Student: A helical glutamate on the target, the DNA mismatch repair protein MutS from Bacteroidota, meets a serine, a lysine and a leucine of this nanobody at once.

Target sequence: MAKLKLDLHEIFNKSKELERSLNEIFQEAIDCKIDTIEIIHGKGTGQLKKRVLRFLQQPDIKNKYHRIDKDSKNFGRLFVYFKF

Starting nanobody: QVQLQESGGGLVQSGGSLRLSCAASRNNFKVLSMGWYRQAPGNQRELVASIFEDDITIYVDSVKGRFTISRDIAENTVYLQMNSLNPEDTAVYYCKGLYGNGGDAEIYWGKGTQVTVSS

Predicted structure:
Amino acid sequence: MAKLKLDLHEIFNKSKELERSLNEIFQEAIDCKIDTIEIIHGKGTGQLKKRVLRFLQQPDIKNKYHRIDKDSKNFGRLFVYFKF
Amino acid sequence: QVQLQESGGGLVQSGGSLRLSCAASRNNFKVLSMGWYRQAPGNQRELVASIFEDDITIYVDSVKGRFTISRDIAENTVYLQMNSLNPEDTAVYYCKGLYGNGGDAEIYWGKGTQVTVSS
Repeated sequence: MAKLKLDLHEIFNKSKELERSLNEIFQEAIDCKIDTIEIIHGKGTGQLKKRVLRFLQQPDIKNKYHRIDKDSKNFGRLFVYFKF
Repeated sequence: QVQLQESGGGLVQSGGSLRLSCAASRNNFKVLSMGWYRQAPGNQRELVASIFEDDITIYVDSVKGRFTISRDIAENTVYLQMNSLNPEDTAVYYCKGLYGNGGDAEIYWGKGTQVTVSS
């Protein structure tokens, strides 16, 4: 079962790169009908996590996935689940 | 930066076979997926096949059983074996790589190789 993992923990002050990376991984998942994306945003100050969550709440993004899981046991990552 | 170079395209008769190769330049990035897309005149570029970490593969329905994607990690090369070709497979075939480096992810495309299947 294919899963995409996007590791963003080292992305700094690069909001265009962040948004591009998220869009590219989403498009890959949709094109290939991959049902799970793991996004590693790191723990830090929480700013990267907040920006990832803001991306996921955009209406045109939110309608593409089924649900998200904010891993309560590992706060440095979250999962996006699709239903194809 | 990653550069992708396709080879192996050409003219083949219906029922024939071709093997495409896509060589990636040396890089320190992690390969998240590699794939083949194609674009016929007047159409949008469409997925053909992809290969992921752990060598999991996917195919569009129209090529299942006829095409096989594979890779040689040591040579930084992905392949597409195309058997039982028909004229509807005529297109420019593009290699796509999705790479990650811990800071972001980035897509790279090859320049494309023409595949023409005559009846």

Tutor: That is target E28, which hydrogen-bonds to binder S33, forms a salt bridge with K96 and packs against L98. Numbering is sequential along each chain. All structures and binding effects here are predictions, not measurements.

Student: Binder I58, in CDR2, rests against target C32. Is I58K a downgrade from the parent, our best design so far?

Tutor: No, it is predicted to be a lateral move, so the parent stays. The lysine lies against target I34 instead, and gains and losses elsewhere may cancel.

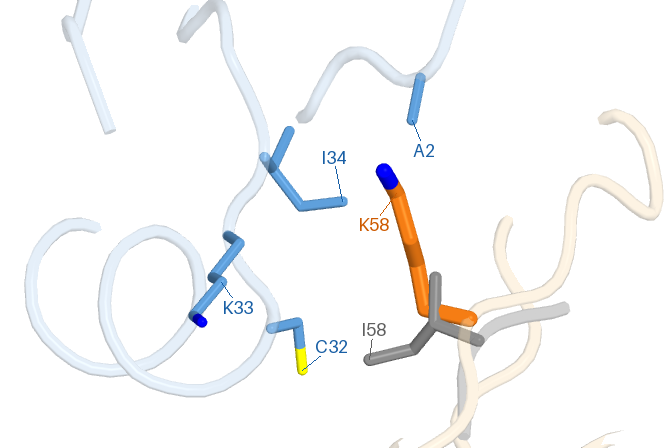
I58K near target C32, K33 and I34, with the old side chain gray, the new one orange and target residues blue. In every panel, a dashed line is a polar contact in that particular model; some don't hold up in repeat predictions, and the text doesn't count them.

Student: L98 in CDR3 packs against target E28. Does L98S make a better binder?

Tutor: No, a far worse one in the prediction, with no reliable pose. Serine is probably too small and polar to cover the glutamate's carbon stem.

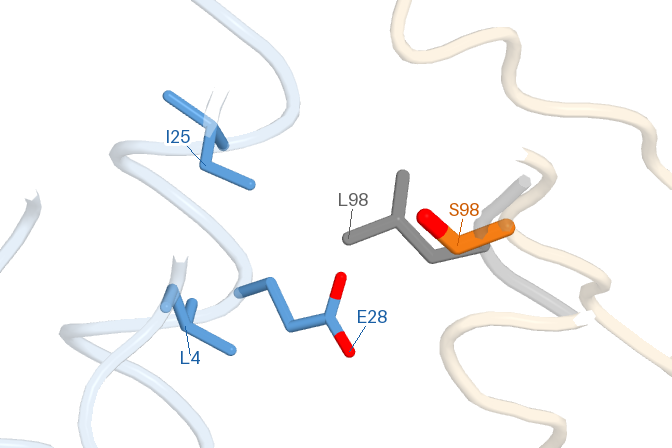
L98S with target L4, I25 and E28.

Student: G103 in CDR3 only grazes target D7, L8, E10 and I11. Could G103D cost some grip?

Tutor: Yes, the modelled grip loosens drastically, and the pose becomes uncertain. Aspartate may crowd the loop and repel the nearby acids.

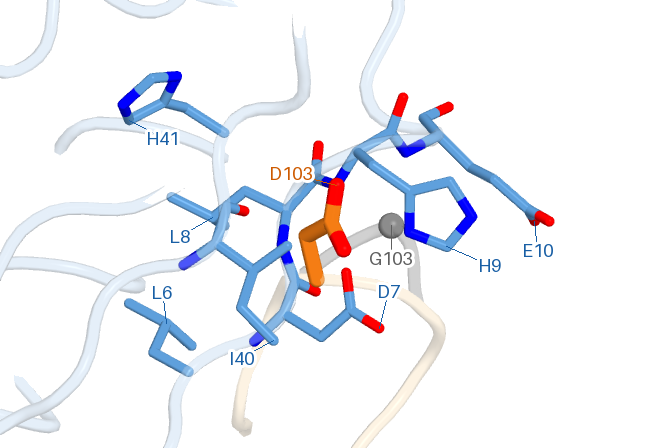
G103D laid onto the parent's pose, near target D7, L8 and E10.

Student: I58 still touches target C32, while D104 in CDR3 pairs with target R20 but sits near the like-charged E17. Is I58K/D104I a downgrade?

Tutor: No, a predicted upgrade, and the new parent. K58 hydrogen-bonds to the backbone of target K33, and I104 packs against E17, though binder Y37 loses its bond to target D31. Since I58K alone is neutral, D104I probably drives the gain, with relief from repulsion outweighing the lost salt bridge.

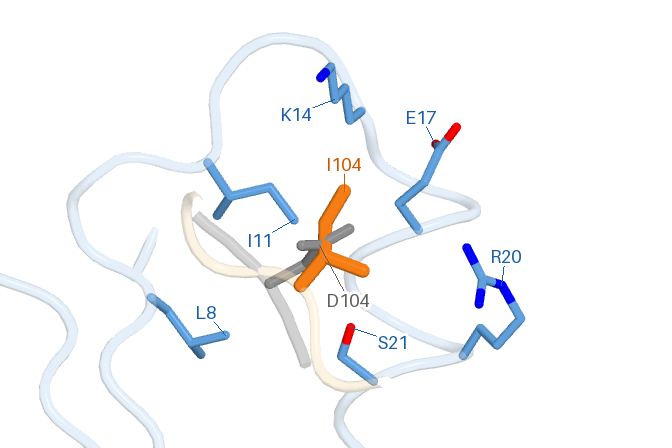
D104I with target E17, R20 and S21.

Student: I107 in CDR3 leans on target E24. Does I107T improve the binder?

Tutor: Yes, by the prediction, and it is carried forward. Threonine hydrogen-bonds to E24, so its hydroxyl likely suits that carboxylate better than a purely hydrocarbon side chain.

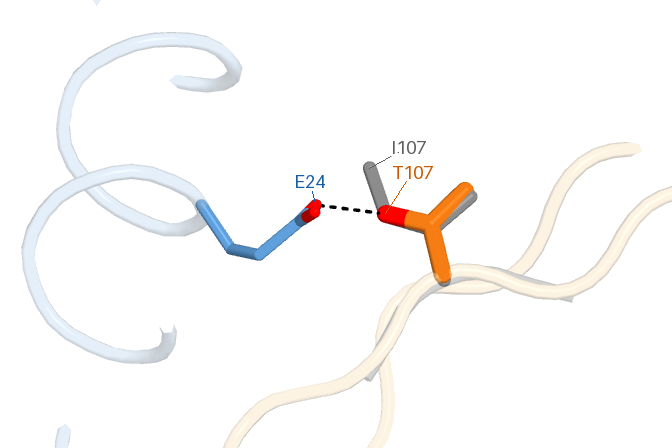
I107T beside target E24.

Student: K96 in CDR3 forms a salt bridge with target E28, and I104 covers E17. Could K96R/I104Y weaken the hold?

Tutor: Yes, the predicted hold is much weaker. Arginine keeps the bridge, and tyrosine touches target I11 and E17, so the contacts don't explain it. Either larger side chain could be responsible.

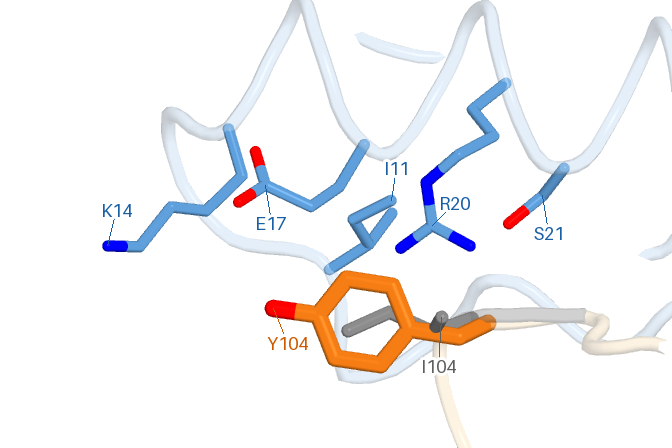
I104Y with target I11, E17 and R20.

Student: Back to L98, against target E28. Should L98N count as a downgrade?

Tutor: Yes, a large computed one. Asparagine still packs against E28 and adds a hydrogen bond, while binder F52 loses touch with target A2. As with serine, polarity seems a poor substitute for hydrophobic cover.

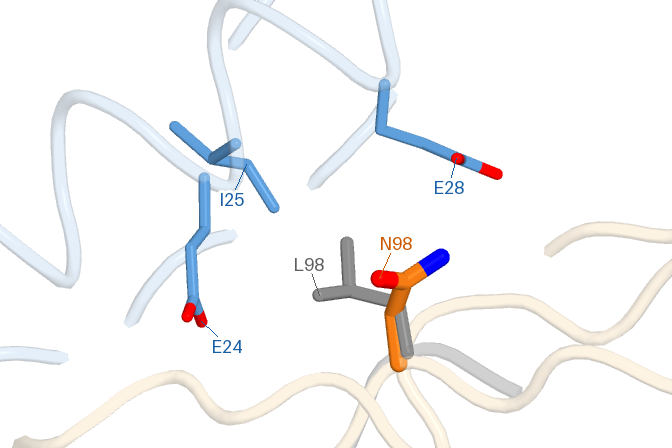
L98N with target E24, I25 and E28.

Student: Does L98F, replacing that same leucine on E28, make a better binder?

Tutor: No, it is predicted to be no different, and leucine stays. The ring spreads across target E24, I25 and E28. Hydrophobic character seems to matter here, while extra size adds little.

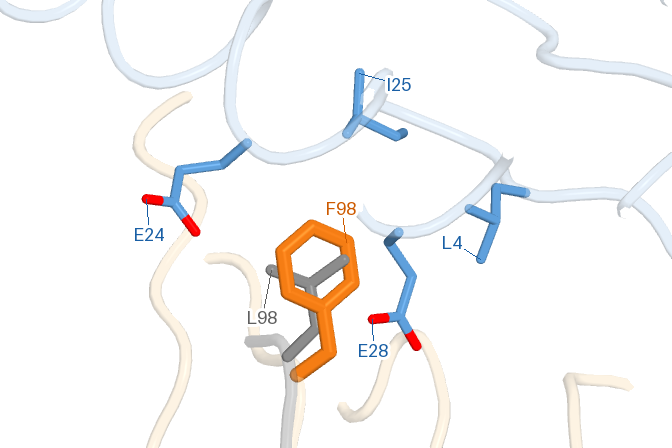
L98F with target E24, I25 and E28.

Student: I104 lies on target E17. Could I104W cost some grip?

Tutor: Yes, the modelled grip loosens. Tryptophan also packs against E17 but gains no further partner. A compact side chain may fit better, which would agree with the mutant containing I104Y.

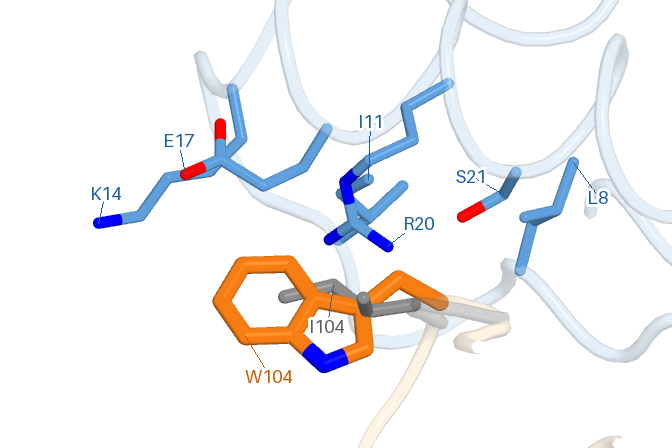
I104W with target I11, E17 and R20.

Student: In CDR3, G100 has no lasting target contact, and G102 just brushes target E10 and I11. Is G100L/G102R a step down?

Tutor: No, a predicted step up, and it becomes the parent. L100 packs against target D7, while R102 lies along E10 and forms a salt bridge with it. Both plausibly help on this acidic stretch, but their shares can't be separated.

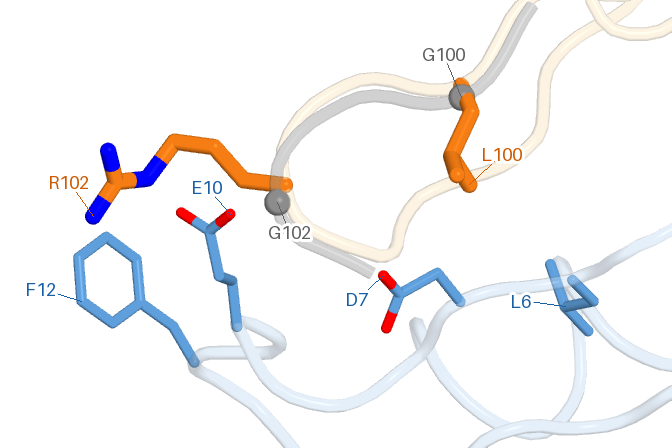
G100L/G102R with target D7, E10 and F12.

Student: In this parent, the backbone of G103 hydrogen-bonds to target S21. Does G103F improve binding?

Tutor: No, predicted binding is far worse. That bond survives and the ring touches target E10 and I11, but L100 leaves D7 and R102 loses its salt bridge. Together with G103D, this suggests the loop needs glycine's small size or flexibility.

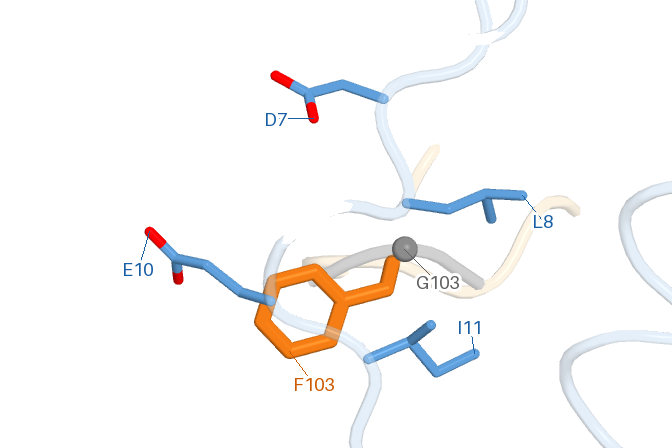
G103F with target D7, E10 and I11.

Student: In CDR2, S50 scarcely reaches target C32, and I56 packs against M1 and A2. Could S50M/I56V loosen the grip?

Tutor: No, the computed grip stays about as before, so the parent stands. Methionine only skims target E28 and C32, and valine keeps A2 but not M1. Binder K96 also loses a salt bridge that the parent makes with target D31. These contacts may be dispensable, or the changes may offset each other.

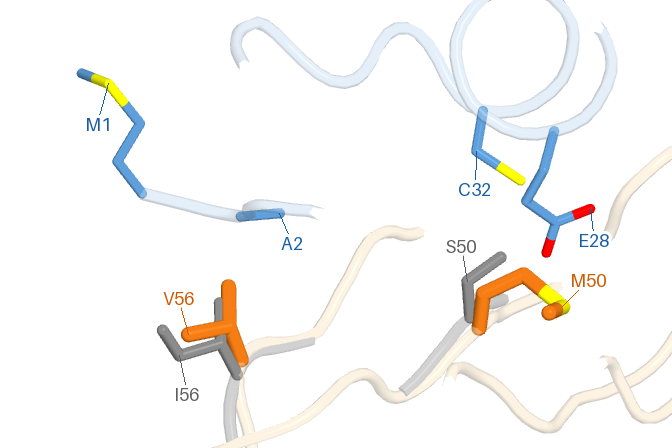
S50M/I56V with target M1, A2, E28 and C32.

Student: With I56 on target M1 and A2, and L98 on E28, is I56M/L98N a downgrade?

Tutor: Yes, a steep one in the prediction. M56 keeps only A2, binder K58 picks up target I34, and N98 hydrogen-bonds to E28 without packing against it. L98N alone does badly in an earlier parent, so it is the likelier cause.

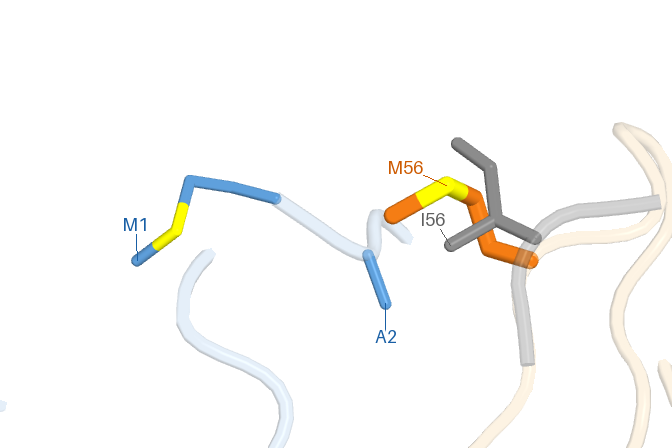
I56M with target M1 and A2.

Student: R102 pairs with target E10, and G103 bonds to S21 through its backbone. Does R102W/G103Y make a better binder?

Tutor: No, a much poorer one as modelled. Tryptophan finds no stable partner, tyrosine lies against target I11 and K14, and L100 comes off D7. Losing the charge pair and filling the glycine position could both contribute.

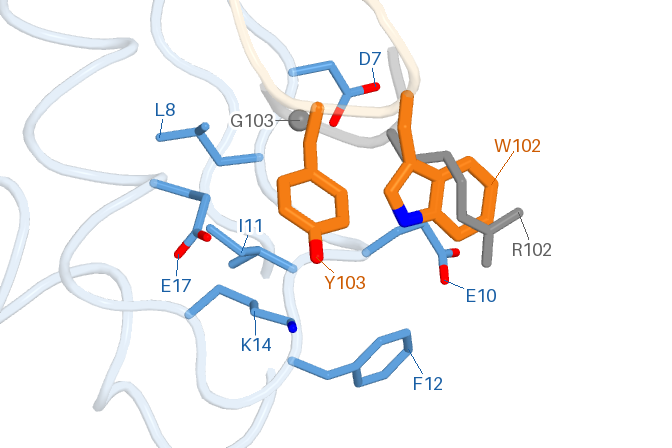
R102W/G103Y with target E10, I11 and K14.

Student: S50 makes only glancing contact with target C32. Could S50D cost any grip?

Tutor: Yes, the predicted grip loosens greatly. The nanobody takes a different pose, with the aspartate making no consistent contact. A negative charge may be unwelcome near target E28 in the parent's pose.

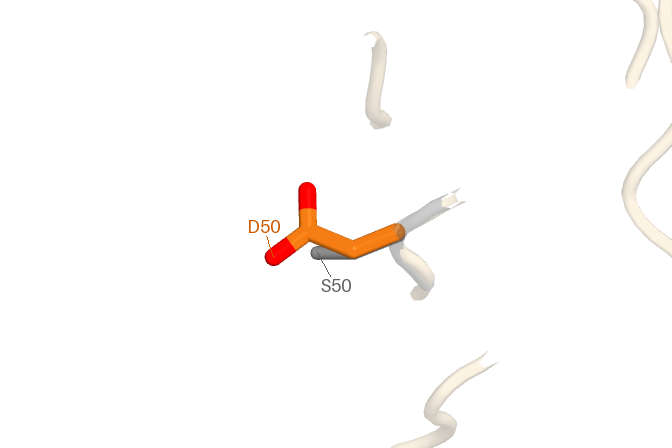
S50D with the parent laid onto the mutant's pose, and no target residue close enough to draw.

Student: L32 in CDR1 lightly touches target L4, K5 and I25, and L100 packs against D7. Is L32W/L100K a downgrade?

Tutor: Yes, a large predicted one. Tryptophan packs against target K5, L6 and I25, but lysine settles on nothing, despite the acidic D7. Binder Y37 regains target D31, while F52 loses A2, K58 loses K33 and K96 loses D31. The ring may shift the interface, though neither mutation is tested alone.

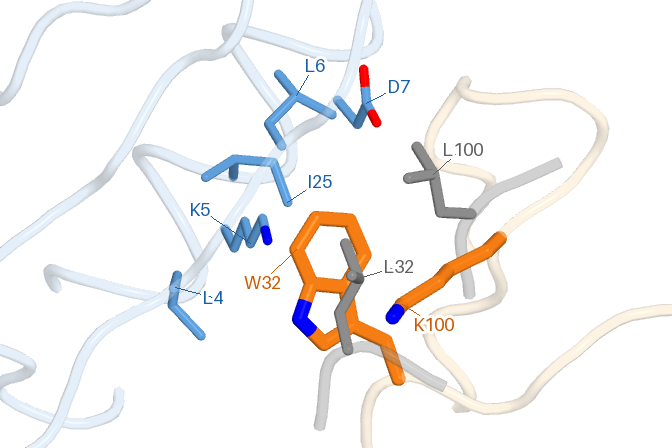
L32W/L100K with target K5, L6, D7 and I25.

Student: Which design is best overall?

Tutor: The one carrying I58K/G100L/G102R/D104I/I107T. It is predicted to bind far better than the start, with a confidently modelled interface.

Final nanobody: QVQLQESGGGLVQSGGSLRLSCAASRNNFKVLSMGWYRQAPGNQRELVASIFEDDITKYVDSVKGRFTISRDIAENTVYLQMNSLNPEDTAVYYCKGLYLNRGIAETYWGKGTQVTVSS

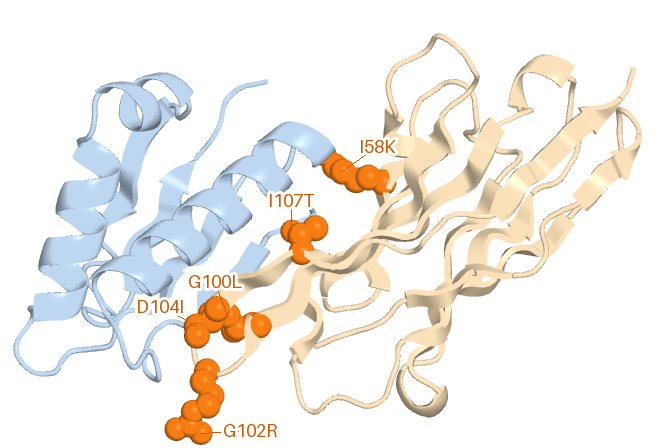
The final complex, with the target pale blue, the binder pale orange and side chains that differ from the start as orange spheres.

Student: So what does this target want from a binder?

Tutor: The predictions favor meeting its acidic surface with a mix of hydrophobic cover and polar partners. At target E28, that means a hydrogen bond from binder S33, a salt bridge from K96, which also reaches D31, and leucine or phenylalanine at 98. Along CDR3, they favor L100 on D7 together with R102 on E10, a compact hydrophobic residue at 104 on E17, and threonine at 107 for E24. The backbones of G103 and A105 bond to target S21.

Binder L47, F52 and I56 cover the patch formed by target M1, A2, L4, C32 and I34, while position 58 accepts isoleucine or lysine. The predictions argue against small polar residues at 98, replacing glycine at 103, aspartate at 50, and aspartate or bulky rings at 104. An added contact is not enough if the side chain unsettles its neighbors.